# Shaping a minibinder against a Streptomyces barstar domain

The target was a barstar (barnase inhibitor) domain-containing protein from Streptomyces: MPGDSLAALLAGTTPPGLYRWTPPTPAELAGLPGRAARAGRHAAVLDAAGVTGKAAFLARCAAALGLPAWFGHNWDALHDCLTDLSWWEAPRGRLIAVAGWPGLCRRDPGTAAGAAGVFEDAVAHWHGRPGPLTVLLTADPPAHEPRGEGEGGRGQDPGDPT

The starting design was an 80-residue minibinder: GHVRFRSREAAQRALKRIARYILMLMELYPETYPKEFYYDGVGTLQYVKDGKLSTFTVRGDTIYVESDDPEALELVRHNQ

Co-folded model of the target and the binder:
């Protein structure tokens, strides 16, 4: 991964995409929306910690992403919202950090697979369009070792992109 | 059975989500989900669960379900 950091994504050096990310500290994760806004981007943190089940995940999406009242709480509805996002002011692009991602994969691999597919398709939809979308499948920051060597890295595709 | 989606594209996206999920289950539970799997990337998915074949086919905006597994139709609904 070029840059190996959030800075490269916000500067536009790293292309939009679906990536794995380990924030170096909890503060860096919590500060993502403000930092993105200063870079002319919109970022939301979608916290999947403790989530089990499709319905709970989609409810978390609605709250964290500010989804409109017409959101139908299914994967197709999430796709529609993620390929719209017109309620975000994001002239230089959009980010979603999905916190607690490895835990969701362990607790409910079916929901994680569905979510990854929707995220992948949404990222592809924005390719070559203004305000492209990046999704960060986000691991927990280390609790006791806030070293700046950052676990920044190109995320793996969570599913086969066929 | 069958499940209607809002468009062909929605049905195709749902089929892709199902294919990814089955591939994951084949890795996690190979005795339940043997490596008998086919997905053409467009509109046809076949897999085996507990010895029961399921075939999902996109026609128009609809996924048609042919399966001996009584839970196959609900899997499609869960992927709407």
């Amino acid at each position: 991964m070029p840059g190996d950091s959030l800075a490269a994504l916000l500067a536009g050096t790293t292309p939009p995409g679906l990536y794995r990310w380990t924030p170096p500290t909890p503060a860096e994760l919590a500060g993502l929306p403000g930092r993105a806004a200063r870079a002319g981007r919109h970022a939301a943190v979608l916290d999947a910690a403790g989530v089990t089940g499709k319905a709970a995940f989609l409810a978390r999406c609605a709250a964290a992403l500010g989804l409109p009242a017409w959101f139908g709480h299914n994967w197709d509805a999430l796709h529609d919202c993620l390929t719209d996002l017109s309620w975000w002011e994001a002239p230089r692009g959009r980010l979603i950090a999905v916190a607690g991602w490895p835990g969701l994969c362990r607790r409910d691999p079916g929901t994680a697979a569905g979510a990854a597919g929707v995220f992948e398709d949404a990222v592809a939809h924005w390719h070559g369009r203004p305000g492209p979308l990046t999704v960060l499948l986000t691991a927990d920051p280390p609790a006791h070792e806030p070293r700046g060597e950052g676990e920044g890295g190109r995320g793996q595709d969570p599913g086969d992109p066929t | 059975g069958h499940v209607r989606f809002r468009s062909r594209e929605a049905a195709q996206r749902a089929l892709k989500r199902i294919a990814r999920y089955i591939l994951m289950l084949m890795e996690l539970y190979p005795e339940t989900y043997p490596k008998e799997f086919y997905y053409d990337g467009v509109g046809t998915l076949q897999y085996v669960k507990d010895g029961k074949l399921s075939t999902f086919t996109v026609r128009g905006d609809t996924i048609y379900v042919e399966s001996d597994d009584p839970e196959a139709l609900e899997l499609v609904r869960h992927n709407q």

The site was mostly helical. It combined acidic target residues (D76, D80, E120, D121) with an uncharged surface around W75, P109, G110, A113 and G114. The binder's first helix supplied most of the side-chain contacts, while its C-terminal backbone hydrogen-bonded to target K54 and W75. All structures were predicted, and every outcome reflects a computed assessment of the interface, not a measurement.

Each mutant was made from, and compared with, the best design so far, called the reference.

## The acidic patches and the W75 region

Replacing K with E at position 16, in the binder's first helix, gave a mutant that scored far below the reference. K16 had formed a salt bridge with target D121, whereas the mutant could not be placed reliably on the target. A carboxylate facing target E120 and D121 probably turned attraction into repulsion.

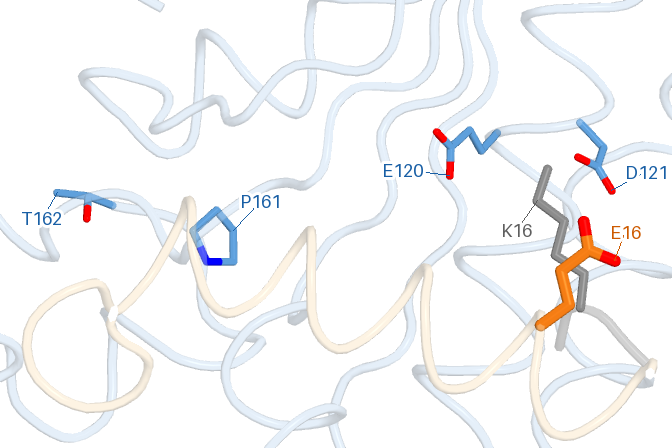
K to E at position 16, with the old side chain gray, the new one orange, and target residues including E120 and D121 blue. Each close-up shows one of several predicted models, with close polar atoms joined by dashes; the discussion ignores those that don't recur across predictions.

The next mutant combined R to K at position 13 with K to D at position 16 and also scored far below the reference. Binder R13 had paired with target D76 and rested against H79, but no dependable binding pose now emerged. Lysine kept the charge at 13, so the acid at 16 was the likelier cause, although the replacements were not separated.

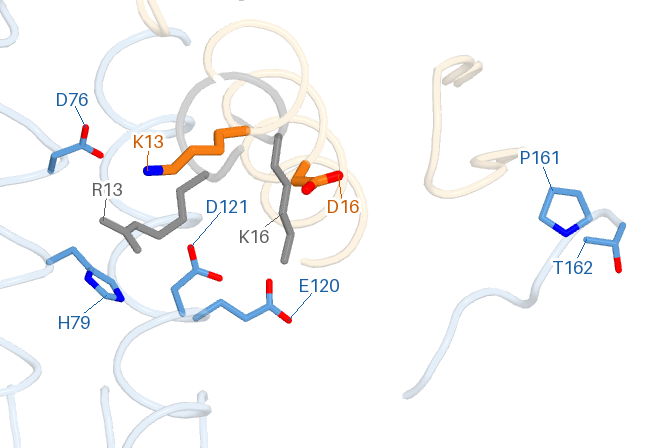
R to K at position 13 and K to D at position 16, with target D76, H79, E120 and D121.

With R to L at position 6, the design scored about level with the reference, which was retained. This binder loop residue lost its salt bridge to target D80, and leucine found no lasting partner. The bridge therefore appeared dispensable.

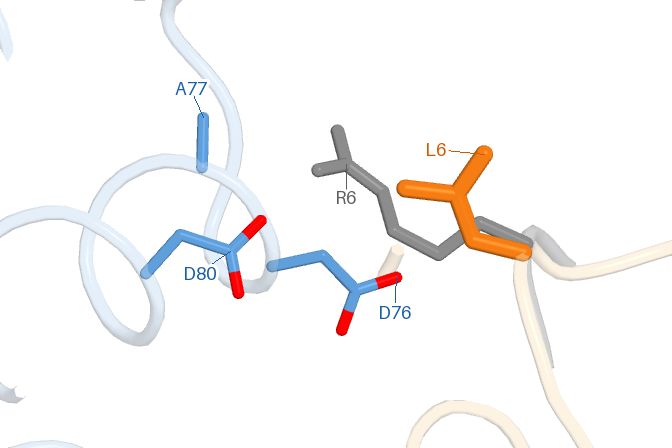
R to L at position 6, beside target D76, A77 and D80.

N to F at position 79, in the second helix, scored far below the reference. The asparagine had only grazed target W75, and the mutant had no convincing placement. The bulky ring may have been hard to accommodate in this arrangement, but so slight a contact offered little explanation.

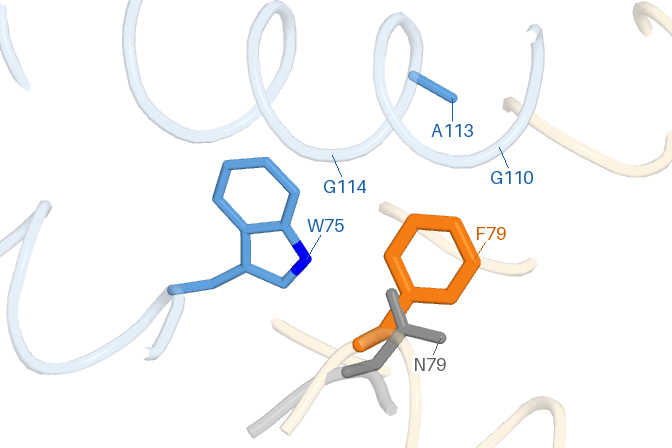
N to F at position 79, with target W75, G110, A113 and G114.

R to H at position 6 scored below the reference. Histidine lay against target D76 instead of bridging to D80. Lost charge alone could not explain the decline, since leucine had removed the same charge without penalty.

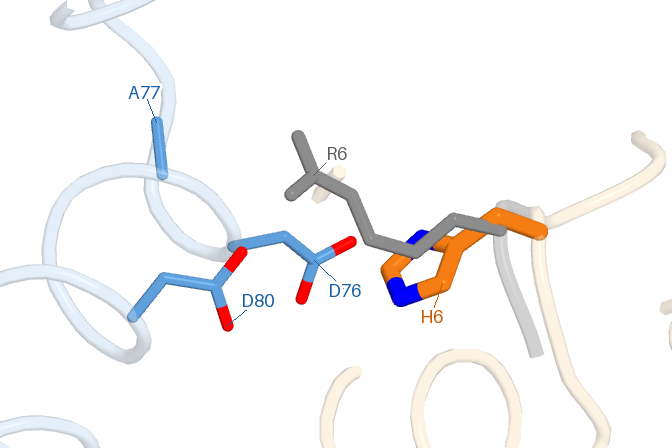
R to H at position 6, near target D76, A77 and D80.

## The second helix and the interface margins

A mutant carrying K to R at position 35 and H to F at position 78 scored far above the reference and took its place. Neither residue at loop position 35 held a persistent target contact. Binder H78 had offered only a backbone hydrogen bond to target K54. F78 kept it, added one to W75, and nestled against target K54, G110 and T111.

Glycine leaves the backbone exposed to a flat ring, and lysine and threonine offer nonpolar carbons. That fit plausibly drove the gain, but neither replacement was tested alone, and both were carried forward.

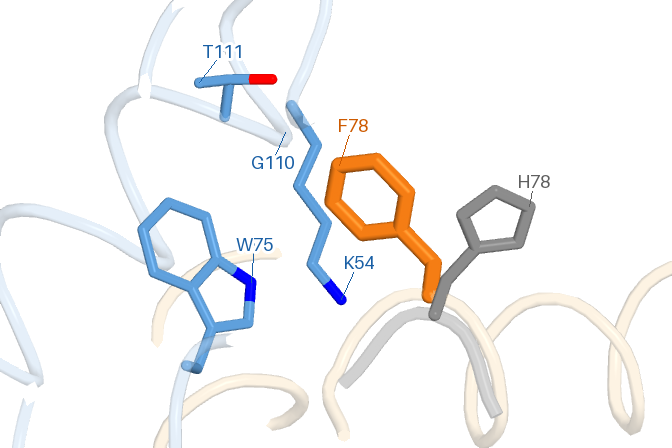
H to F at position 78, among target K54, W75, G110 and T111.

Together, E to T at position 27 and N to F at position 79 scored about the same as the reference and were not kept. The binder adopted a different pose. T27 met target C105, where E27 had had no regular partner, and F79 lost the asparagine's faint contact with target W75 and G114. Phenylalanine at 79 was thus tolerated here, perhaps because the surrounding sequence and pose had changed.

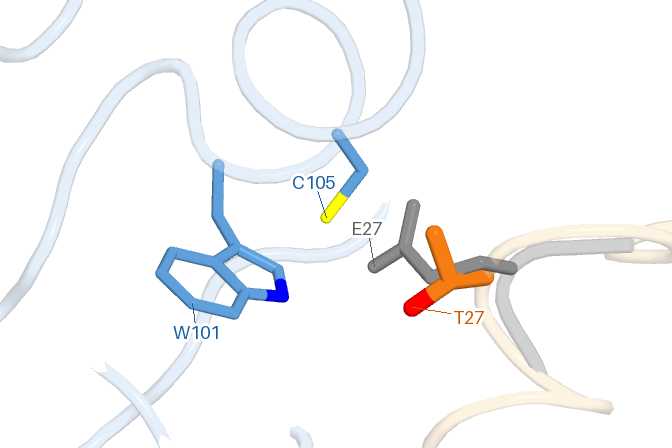
E to T at position 27, with target W101 and C105 and the old binder laid onto the new pose.

F to R at position 78 scored far below the reference. The backbone hydrogen bonds to target K54 and W75 survived, but the packing against K54, G110 and T111 disappeared. This suggested that the ring itself mattered, and arginine's charge may also have been unwelcome beside target K54.

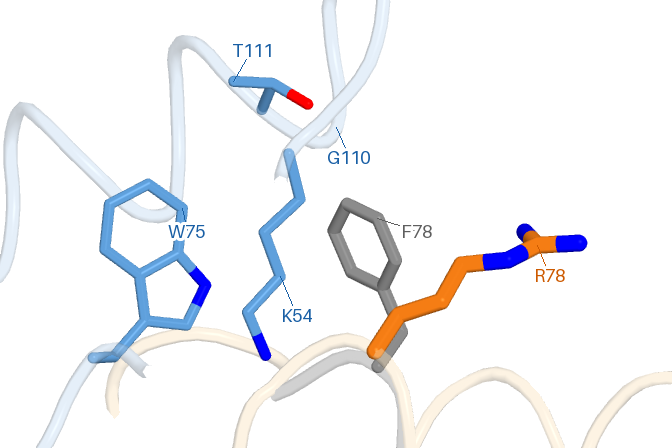
F to R at position 78, with target K54, W75, G110 and T111.

## The middle of the first helix

R to Y at position 20 scored above the reference and was adopted. Arginine had lain along target A113, A116 and G117 and formed a salt bridge with E120. Tyrosine packed against G117 and E120 and hydrogen-bonded to the latter, while binder R6 lost its contact with target D76. The ring may have covered the flat glycine surface better while still giving the acid a polar partner.

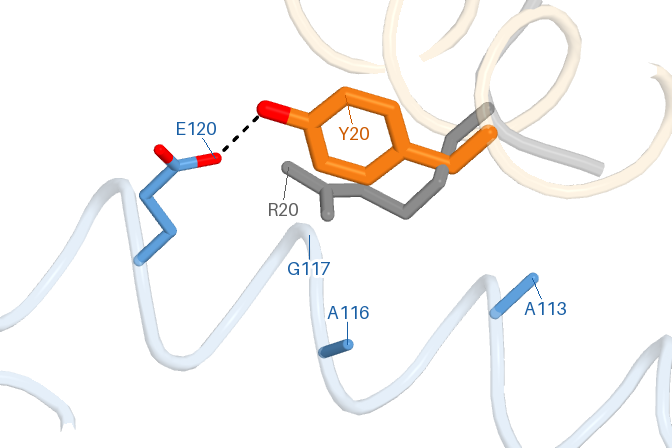
R to Y at position 20, facing target A113, A116, G117 and E120.

The neighboring replacement, A to S at position 19, scored above that reference and was also carried forward. Neither side chain engaged the target consistently, although binder M24 gained contact with target C105. A small adjustment of the helix was possible, but the contacts gave no direct explanation.

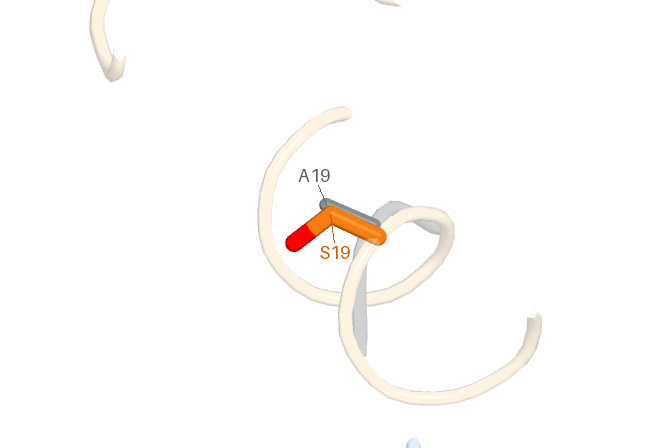
A to S at position 19, with no target residue close enough to be drawn.

## The loop at position 6 and the K54 surface

Pairing R to S at position 6 with F to Y at position 78 produced a mutant that scored far below the reference. S6 merely brushed target D76, and the D80 bridge was gone. Y78 stayed against target K54 and hydrogen-bonded to T111, but lost the backbone bond to W75 and the packing against G110 and T111. Elsewhere, binder R17 reached target G117, and binder M24 left target C105. The added hydroxyl may have displaced the ring, though either replacement could have contributed.

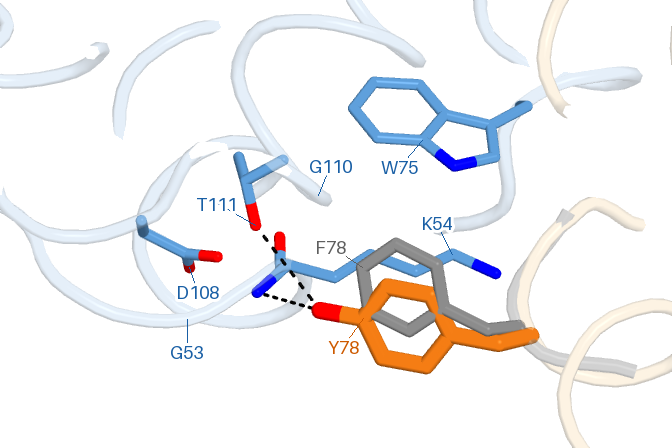
F to Y at position 78, with target residues including K54, W75, G110 and T111.

F to W at position 78 likewise scored far below the reference. Tryptophan retained phenylalanine's packing partners and added target W75, yet the backbone bond to W75 vanished, as did the packing of binder Y20 against target E120. The larger ring probably disturbed the way the binder sat.

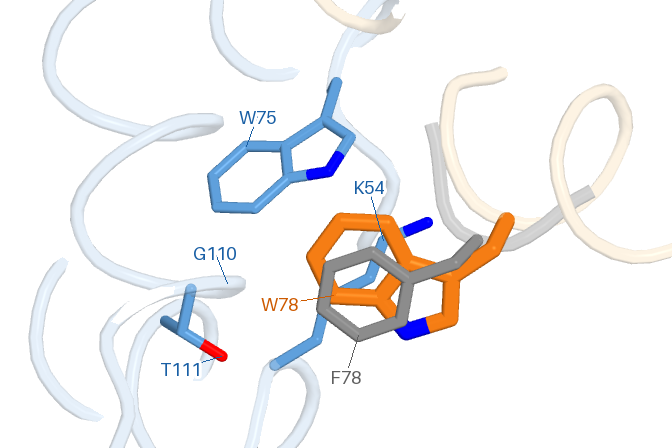
F to W at position 78, beside target K54, W75, G110 and T111.

## Around target E120, D76 and D80

The reversal, Y to R at position 20, scored far below the reference. A salt bridge to target E120 replaced tyrosine's hydrogen bond and its packing against A113, G117 and E120. The pose shifted, and binder R13 lost target D121 while binder M24 lost target C105 and A113. Tyrosine therefore seemed to help seat the whole helix.

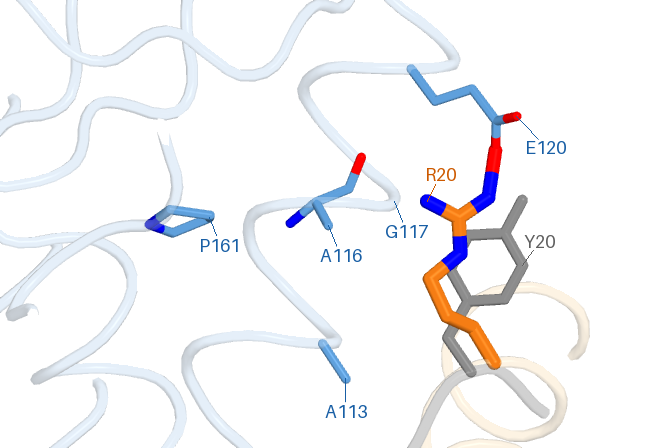
Y to R at position 20, with target A113, A116, G117 and E120.

R to S at position 17 scored on a par with the reference, which stayed in place. Arginine had bridged to target D76 and leaned on W75, G114 and V118, whereas serine made no sustained contact. The binder took a different pose, so this did not show that R17 was unimportant in the original one.

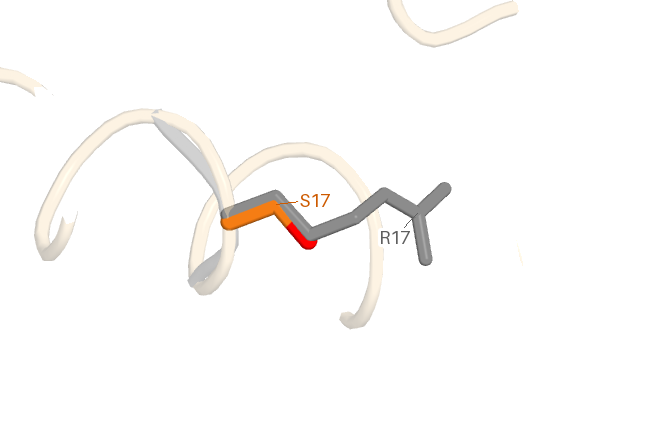
R to S at position 17, with the old binder laid onto the new pose and no target residue near enough to be drawn.

R to N at position 6 scored below the reference. The salt bridge to target D80 was lost, with no stable contact in its place. Because leucine had been tolerated, albeit in an earlier reference, the missing bridge did not fully explain the result.

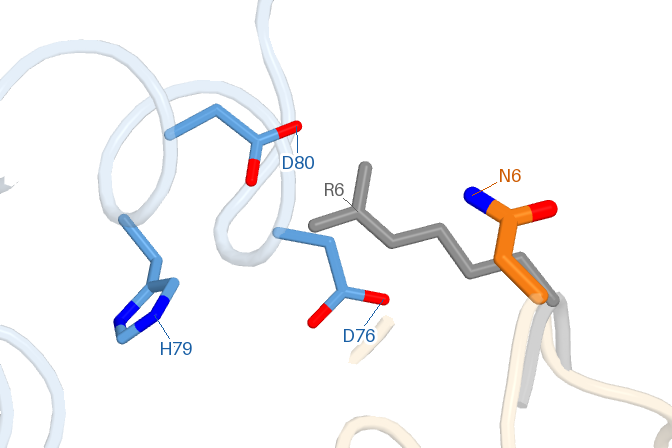
R to N at position 6, near target D76, H79 and D80.

## The whole interface

The best design scored far above the start and had a confidently predicted interface. It carried A to S at position 19, R to Y at position 20, K to R at position 35 and H to F at position 78.

Its sequence was: GHVRFRSREAAQRALKRISYYILMLMELYPETYPREFYYDGVGTLQYVKDGKLSTFTVRGDTIYVESDDPEALELVRFNQ

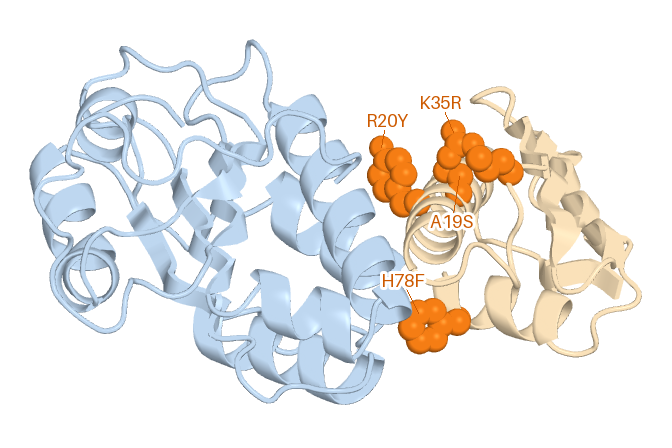
The final complex, with the target pale blue, the binder pale orange, and side chains that differ from the start as orange spheres.

The predictions favored a binder helix with basic R13, K16 and R17 facing target D76, E120 and D121, and with Y21, M24 and L28 covering the nonpolar surface around target P109. They preferred tyrosine to arginine at position 20, and serine to alanine at 19 for unclear reasons. At 78 they favored phenylalanine, whose backbone hydrogen bonds joined those of binder Q80 in holding target K54 and W75.

The choices to avoid, on the same predictions, were an acid at 16, histidine or asparagine at 6, and arginine, tryptophan or possibly tyrosine at 78.